# Reshaping a nanobody against a MoaD/ThiS family protein

The starting design is a nanobody that sits against a bacterial MoaD/ThiS family protein, holding it with CDR2, nearby framework and part of CDR3. Every structure and outcome here comes from computer prediction, with nothing measured in the lab.

Target: MKVKVKLYATFSRYHPGTLAGTPFEVELPEGSTLRDLINHLEIPESEVKVCFINARIQDLDTRLNDGDEAGIFPPVGGG

Starting nanobody: QVQLQESGGGLVQAGGSLRLSCAASERLSNFKSMGWFRQAPGREREFLAQIKFEGGIKYYAESVKDRTTISRDNAKNTVYLEMNNLNADDTGIYFCAARSRSSRGPFYSYDYWGQGTQVTVSS

Computed backbone of the complex, before any changes:
């Protein structure tokens, strides 16, 4: 299955190519979750503040579907 | 010493397809991932695709995702890039890169690079 990924703020450094923070596509095994995606990108789970699937907030155990758009956010601000 | 050798470049007609090969001097299992980049005249090097060998996870730049395929042949220690519907903007030098399994980089970095193969798209 194919998922479009957008990394926000400082997570743009985990982009597989250039740093631009542009969306990219990941081809994943069927049944993959947000947690699986984050692990494939080598983002530590402890650094993830919130994730979106198709503009709705989801937890890391949520399964992905073909054509989903995932947004992944680190902690920002009020530190 | 790891060496990566690209091949399959050359002159291609617009609307045509290319299949590039990157032969590694070591087994693909010695790497975490391999990827393809290109550099057009007057532009910065751009990411095209990456394959992580554990799990076979593939990554594609949004701009080329619909016409590009990365694949591997473990027996030949080779990774391939196929791209269809070529146009003049696809002209450039295509590079293969590999990330070592021992790499400690915190980002998607590459330890080894090929010398590149020229692809020229004519109308």
């Amino acid at each position: 299955m194919k998922v479009k990924v957008k990394l926000y703020a400082t997570f743009s450094r985990y982009h597989p190519g250039t740093l631009a923070g542009t969306p990219f596509e990941v081809e994943l095994p069927e049944g993959s979750t947000l947690r699986d995606l984050i692990n494939h990108l080598e983002i530590p789970e402890s650094e993830v503040k919130v994730c979106f699937i198709n503009a709705r907030i989801q937890d890391l155990d949520t399964r992905l579907n073909d054509g989903d758009e995932a947004g992944i956010f680190p902690p920002v601000g009020g530190g | 010493q790891v060496q990566l050798q690209e091949s399959g470049g050359g002159l291609v007609q617009a609307g045509g397809s290319l299949r590039l090969s990157c032969a590694a001097s070591e087994r693909l299992s010695n790497f975490k991932s391999m990827g393809w980049f290109r550099q057009a005249p007057g532009r910065e090097r751009e990411f095209l695709a990456q394959i992580k060998f554990e799990g076979g996870i593939k990554y594609y730049a949004e701009s080329v995702k619909d016409r590009t395929t990365i694949s591997r042949d473990n027996a030949k220690n080779t990774v391939y890039l196929e791209m269809n519907n070529l146009n003049a903007d696809d002209t450039g030098i295509y590079f293969c890169a590999a990330r070592s399994r021992s790499s400690r980089g915190p980002f998607y970095s590459y330890d080894y690079w090929g010398q590149g193969t020229q692809v020229t798209v004519s109308s």

Numbering is sequential along each chain, without an antibody scheme. The nanobody's K58 and Y60 pair backbone to backbone with the target's strand at E27 and E25, while I57 and Y59 lie against largely hydrophobic surface. Its K52 and R99 form salt bridges with the target's E42. Replacements are always in the nanobody, and each design is compared with the current lead, initially this one.

1. What do K52R, R99S and Y110G do together? The modelled interaction gets far weaker, and no reliable pose emerges. Serine cannot keep R99's salt bridge to the target's E42, and arginine may fit differently from lysine, but the blame cannot be divided among the three.

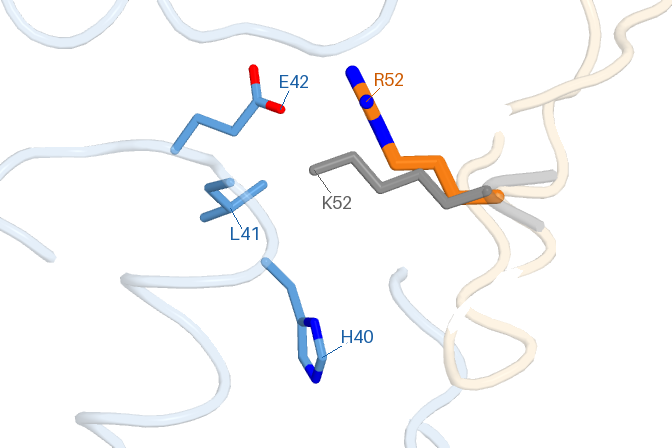
K52R near the target's H40, L41 and E42, with the old side chain gray, the new one orange and the target blue. Each close-up shows one of several predicted models, with close polar atoms joined by dashes; the text goes by what most predictions agree on, which may be fewer bonds.

2. How does F107L fare in CDR3? It brings a predicted gain and becomes the current lead. Phenylalanine had no consistent contact, whereas leucine nestles against the target's P16, L41 and E42. A smaller, branched hydrophobic side chain seems to fit this spot better than a flat ring.

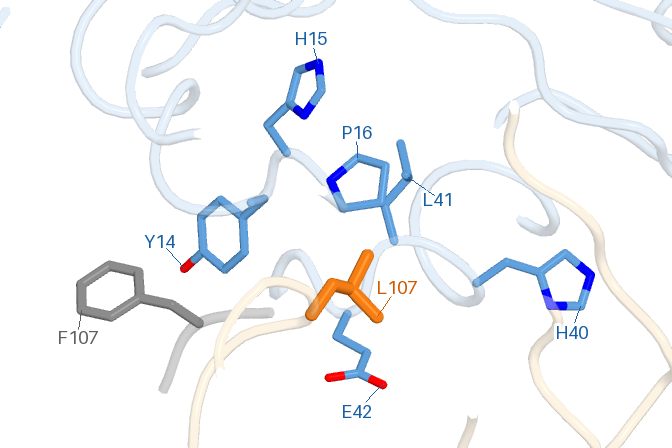
F107L, with the old binder laid onto the new pose, near the target's P16, L41 and E42.

3. What happens with Q50H, K52N and L107N? The predicted loss is large. H50 rests against the target's P16, but N52 only brushes H40, giving up lysine's hydrogen bond there and its salt bridge to E42. Polar N107 loses leucine's packing, and a new bridge from the nanobody's K32 to E42 evidently does not compensate.

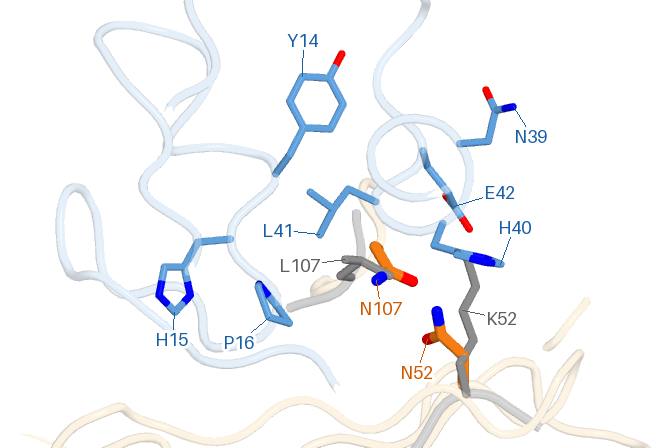
L107N and K52N near the target's P16, H40, L41 and E42.

4. Does S109T make a difference? The prediction is essentially unchanged, so the lead stays. Neither serine nor threonine makes steady contact with the target from this CDR3 position.

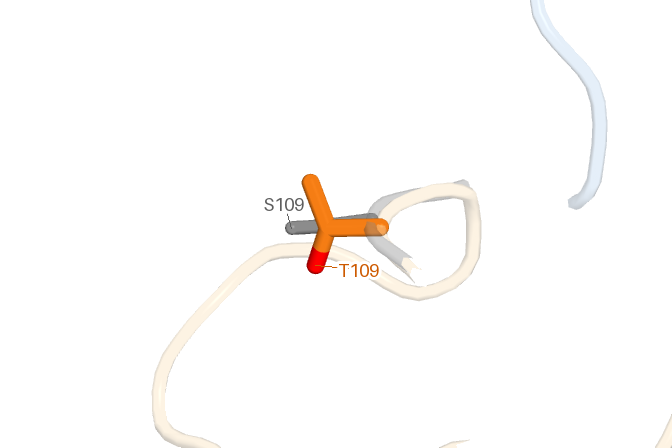
S109T, with no target residue close enough to draw.

5. What about K52Y, Y59F and L107I? The modelled interaction becomes much weaker. Y52 hydrogen-bonds to the target's E42 but has no charge for a salt bridge. F59 keeps the ring's packing, yet both positions lose their hydrogen bonds to the backbone of H40. I107 merely grazes R13, hinting that the position of the branch matters.

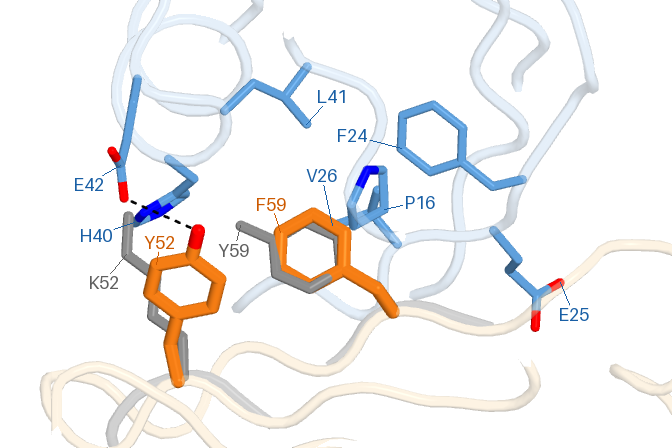
Y59F and K52Y near the target's F24, V26, H40 and E42.

6. How do K52Y and R99I work as a pair? They give a large predicted loss, with no dependable pose. Both remove a positive charge that met the target's E42, which plausibly leaves that acidic side chain poorly matched.

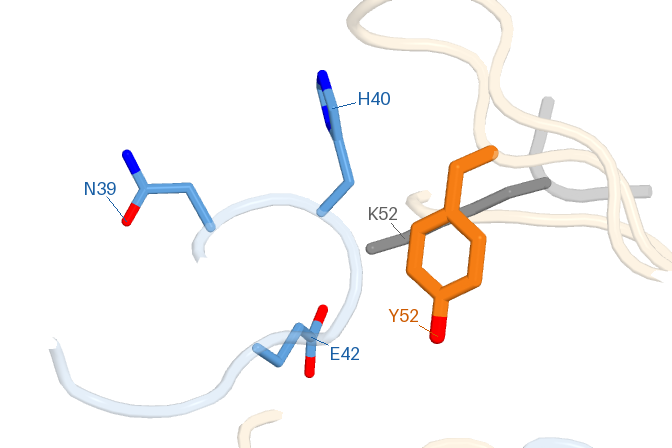
K52Y near the target's N39, H40 and E42.

7. Where do K58D, P106G and L107V take the design? Predicted binding falls sharply, and the model cannot place the nanobody confidently. Aspartate brings a negative charge beside the target's E27, glycine may loosen CDR3, and valine has less reach than leucine. Any of these could contribute.

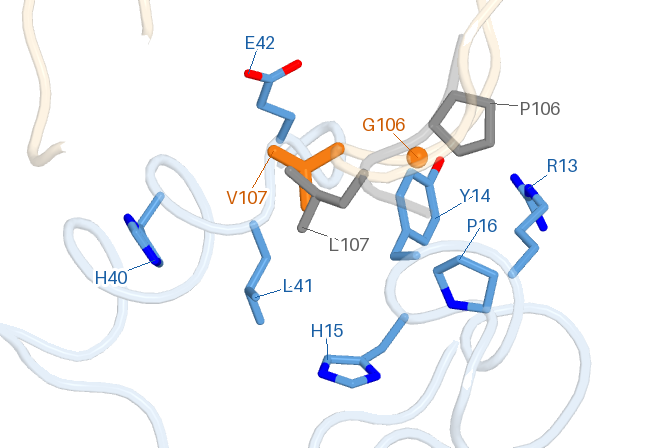
L107V and P106G near the target's R13, P16, L41 and E42.

8. Does F31L matter in CDR1? The modelled interaction holds about level, and the replacement is not kept. Position 31 has no steady target contact with either side chain.

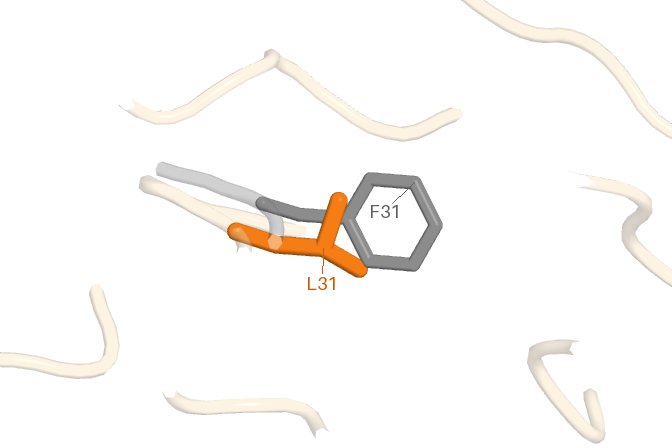
F31L, with no target residue near enough to show.

9. What comes of I57L? This replacement alone causes a large predicted loss. Isoleucine packed against the target's L28, P29 and H40, while leucine yields no trustworthy pose. The two are isomers, so shape is the likely issue: isoleucine branches closer to the backbone, which may suit both this surface and the adjacent strand pairing.

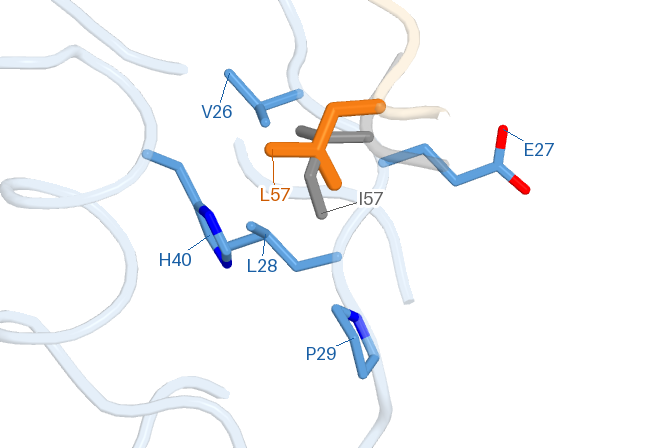
I57L near the target's L28, P29 and H40.

10. How does the combination P106S, L107F and Y110F do? The modelled interaction gets weaker. S106 skims the target's R13 as proline did, and F110 loses a faint touch on P16. F107 keeps E42 but lets go of P16 and L41, a likely cost given the earlier comparison of leucine and phenylalanine.

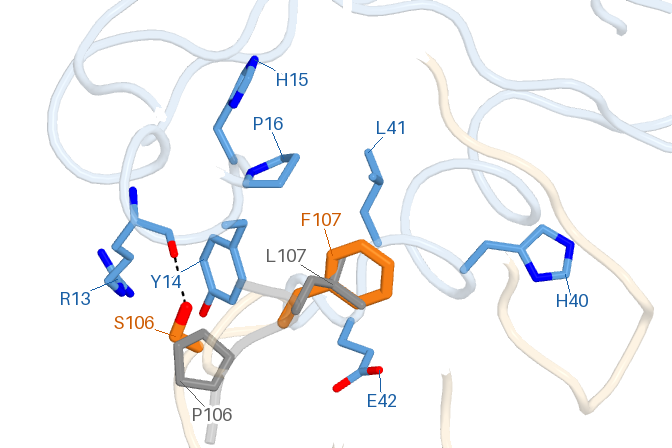
L107F and P106S near the target's R13, P16, L41 and E42.

11. What follows from K58N and Y59W? The result is a steep predicted loss without a settled pose. Both sit in the stretch that pairs with the target's strand. Tryptophan may be too bulky for tyrosine's place among P16, F24, V26 and L41, though asparagine could also disturb the pairing at E27.

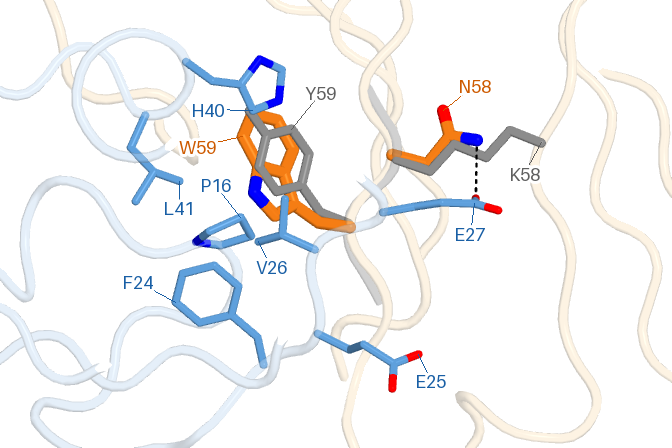
Y59W and K58N near the target's F24, V26, E27 and L41.

12. What does Y108W change? Predicted binding stays about the same, and tyrosine remains. The larger ring trades the target's R13 and G17 for Y14, H15 and P16, while the nanobody's Y59 and L107 lose touch with P16. The new packing may simply offset the old.

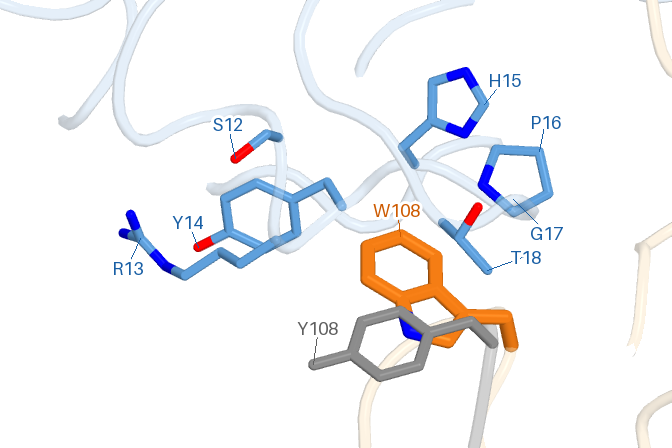
Y108W beside the target's loop around Y14, H15, P16 and G17.

13. And Y59L on its own? The modelled interaction weakens. Leucine still meets the target's P16 and F24, but no longer reaches V26 or L41 and cannot hydrogen-bond to the backbone of H40. Tyrosine's length and hydroxyl both appear useful here.

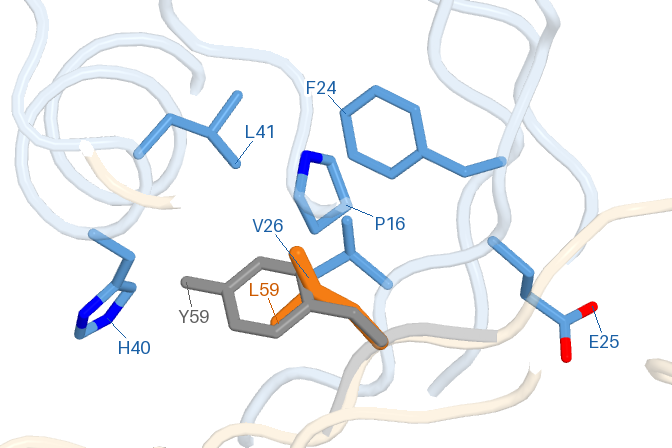
Y59L near the target's P16, F24, V26, H40 and L41.

14. What is the effect of I57D, G105A and Y108H? A heavy predicted loss follows, and the pose becomes uncertain. Aspartate puts a charge where isoleucine lay against the target's L28 and P29. That makes it the natural suspect, although the CDR3 replacements are not tested separately.

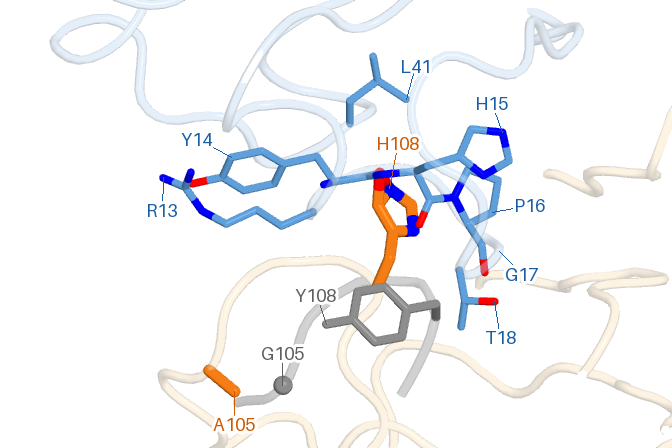
Y108H and G105A near the target's R13, G17 and L41.

15. How do Y59R, Y108S and Y110W turn out? The modelled interaction is far weaker, with no convincing pose. Arginine would bring a charge into the hydrophobic patch that Y59 covered, including the target's V26 and L41. This is a plausible cause, but the other replacements cloud the picture.

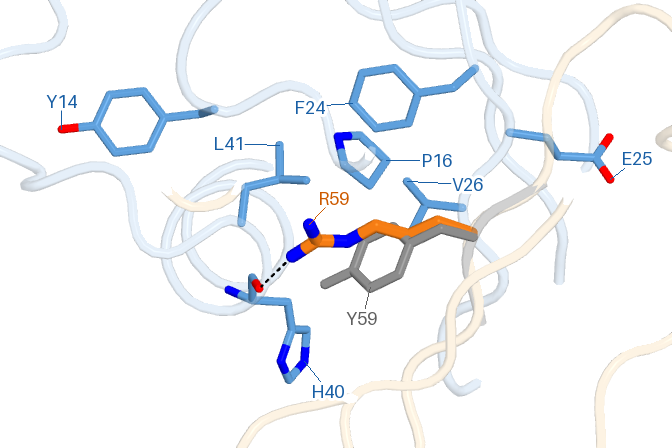
Y59R near the target's P16, F24, V26 and L41.

16. What do S103N, R104P and Y110F bring to CDR3? The modelled interaction gets stronger, and all three enter the current lead. Positions 103 and 104 make no steady contact before or after, and 110 still just grazes the target's P16. Elsewhere, the nanobody's K32 bridges to E42 and F47 reaches H15, while Y59 leaves F24. Proline might stiffen the loop, but the contacts single out no cause.

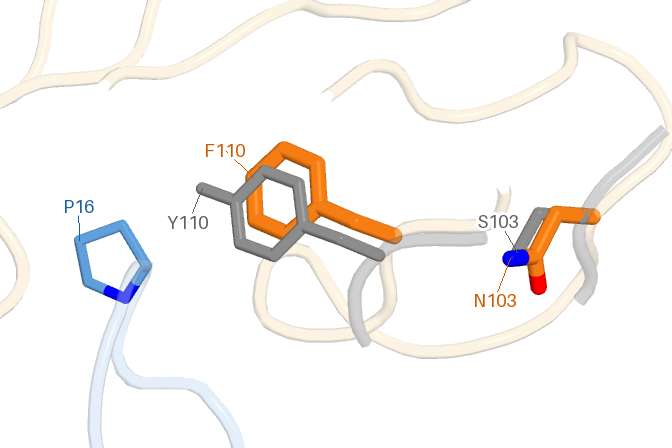
Y110F and S103N, with the target's P16.

17. What happens when F31L joins Y108S? There is a predicted gain, and both are carried forward. L31 has no steady target contact, S108 touches the target's G17 as tyrosine did, and K32's salt bridge disappears, so the contacts do not explain it. F31L was neutral in an earlier lead, which points tentatively to serine.

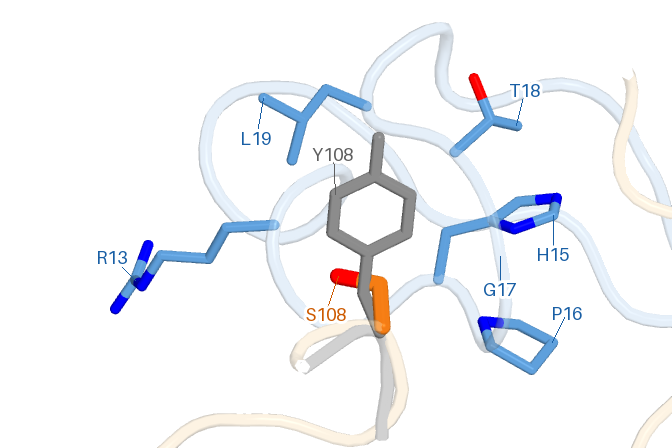
Y108S near the target's R13, P16 and G17.

18. How does L107F behave in this setting? It produces a predicted loss. The ring lies against the target's Y14 and P16, giving up leucine's contacts with L41 and E42, although K32's bridge returns. Leucine again seems the better fit.

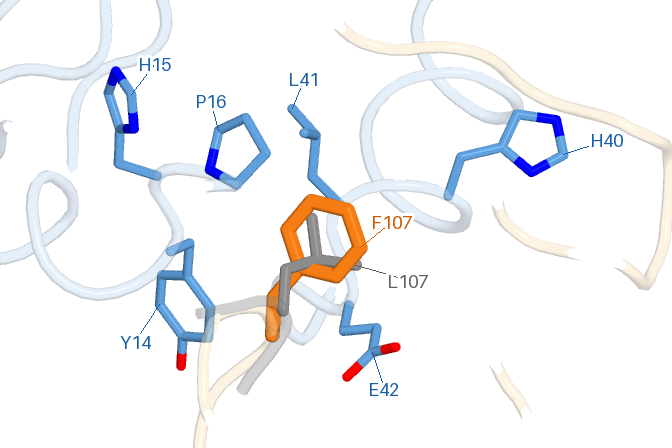
L107F near the target's Y14, P16, L41 and E42.

19. What do R99E and L107T do? The modelled interaction gets much weaker. Glutamate loses the salt bridge to the target's E42 and may repel it. The smaller, polar T107 moves from P16, L41 and E42 to R13 and Y14. The nanobody's Q50 and Y59 also lose their hold on P16, suggesting a wider shift.

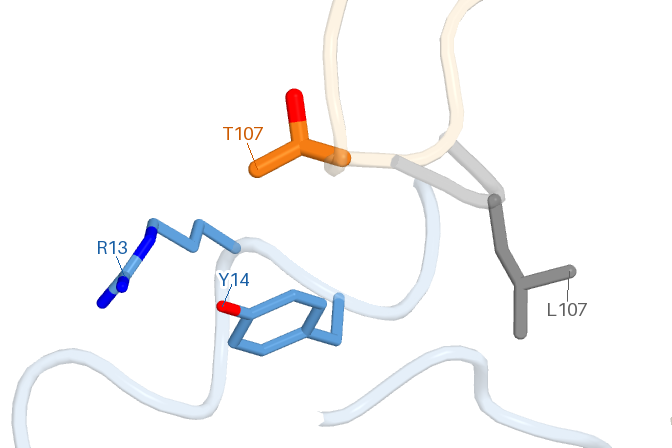
L107T, with the old binder laid onto the new pose, near the target's R13 and Y14.

The best overall is design 17, carrying F31L, S103N, R104P, F107L, Y108S and Y110F. Its interface is confidently modelled, and its predicted binding is far stronger than the starting design's.

Final nanobody: QVQLQESGGGLVQAGGSLRLSCAASERLSNLKSMGWFRQAPGREREFLAQIKFEGGIKYYAESVKDRTTISRDNAKNTVYLEMNNLNADDTGIYFCAARSRSNPGPLSSFDYWGQGTQVTVSS

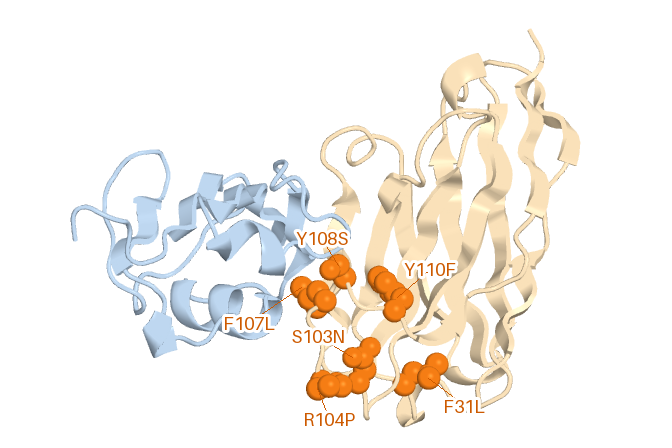
The final complex, with the target pale blue, the nanobody pale orange and side chains that differ from the start as orange spheres.

So what does this target want? The predictions favor keeping the nanobody's backbone at 58 and 60 paired with the target's E27 and E25, flanked by the salt bridges from E62 to K4 and from K65 to E25. They favor isoleucine at 57 against L28, P29 and H40, and tyrosine at 59, covering P16, V26 and L41 while hydrogen-bonding to the backbone of H40. Leucine is preferred at 107, against P16, L41 and E42. Positive charges at 52 and 99 appear to suit E42, though these were only changed in combination.

The predictions leave more freedom at 31, 108 and 109, with a small serine sufficient at 108. They argue against leucine at 57 or 59 and phenylalanine at 107. Less directly, they discourage charges at 57 or 59, short or polar side chains at 107, and stripping the positive charge from around the target's E42.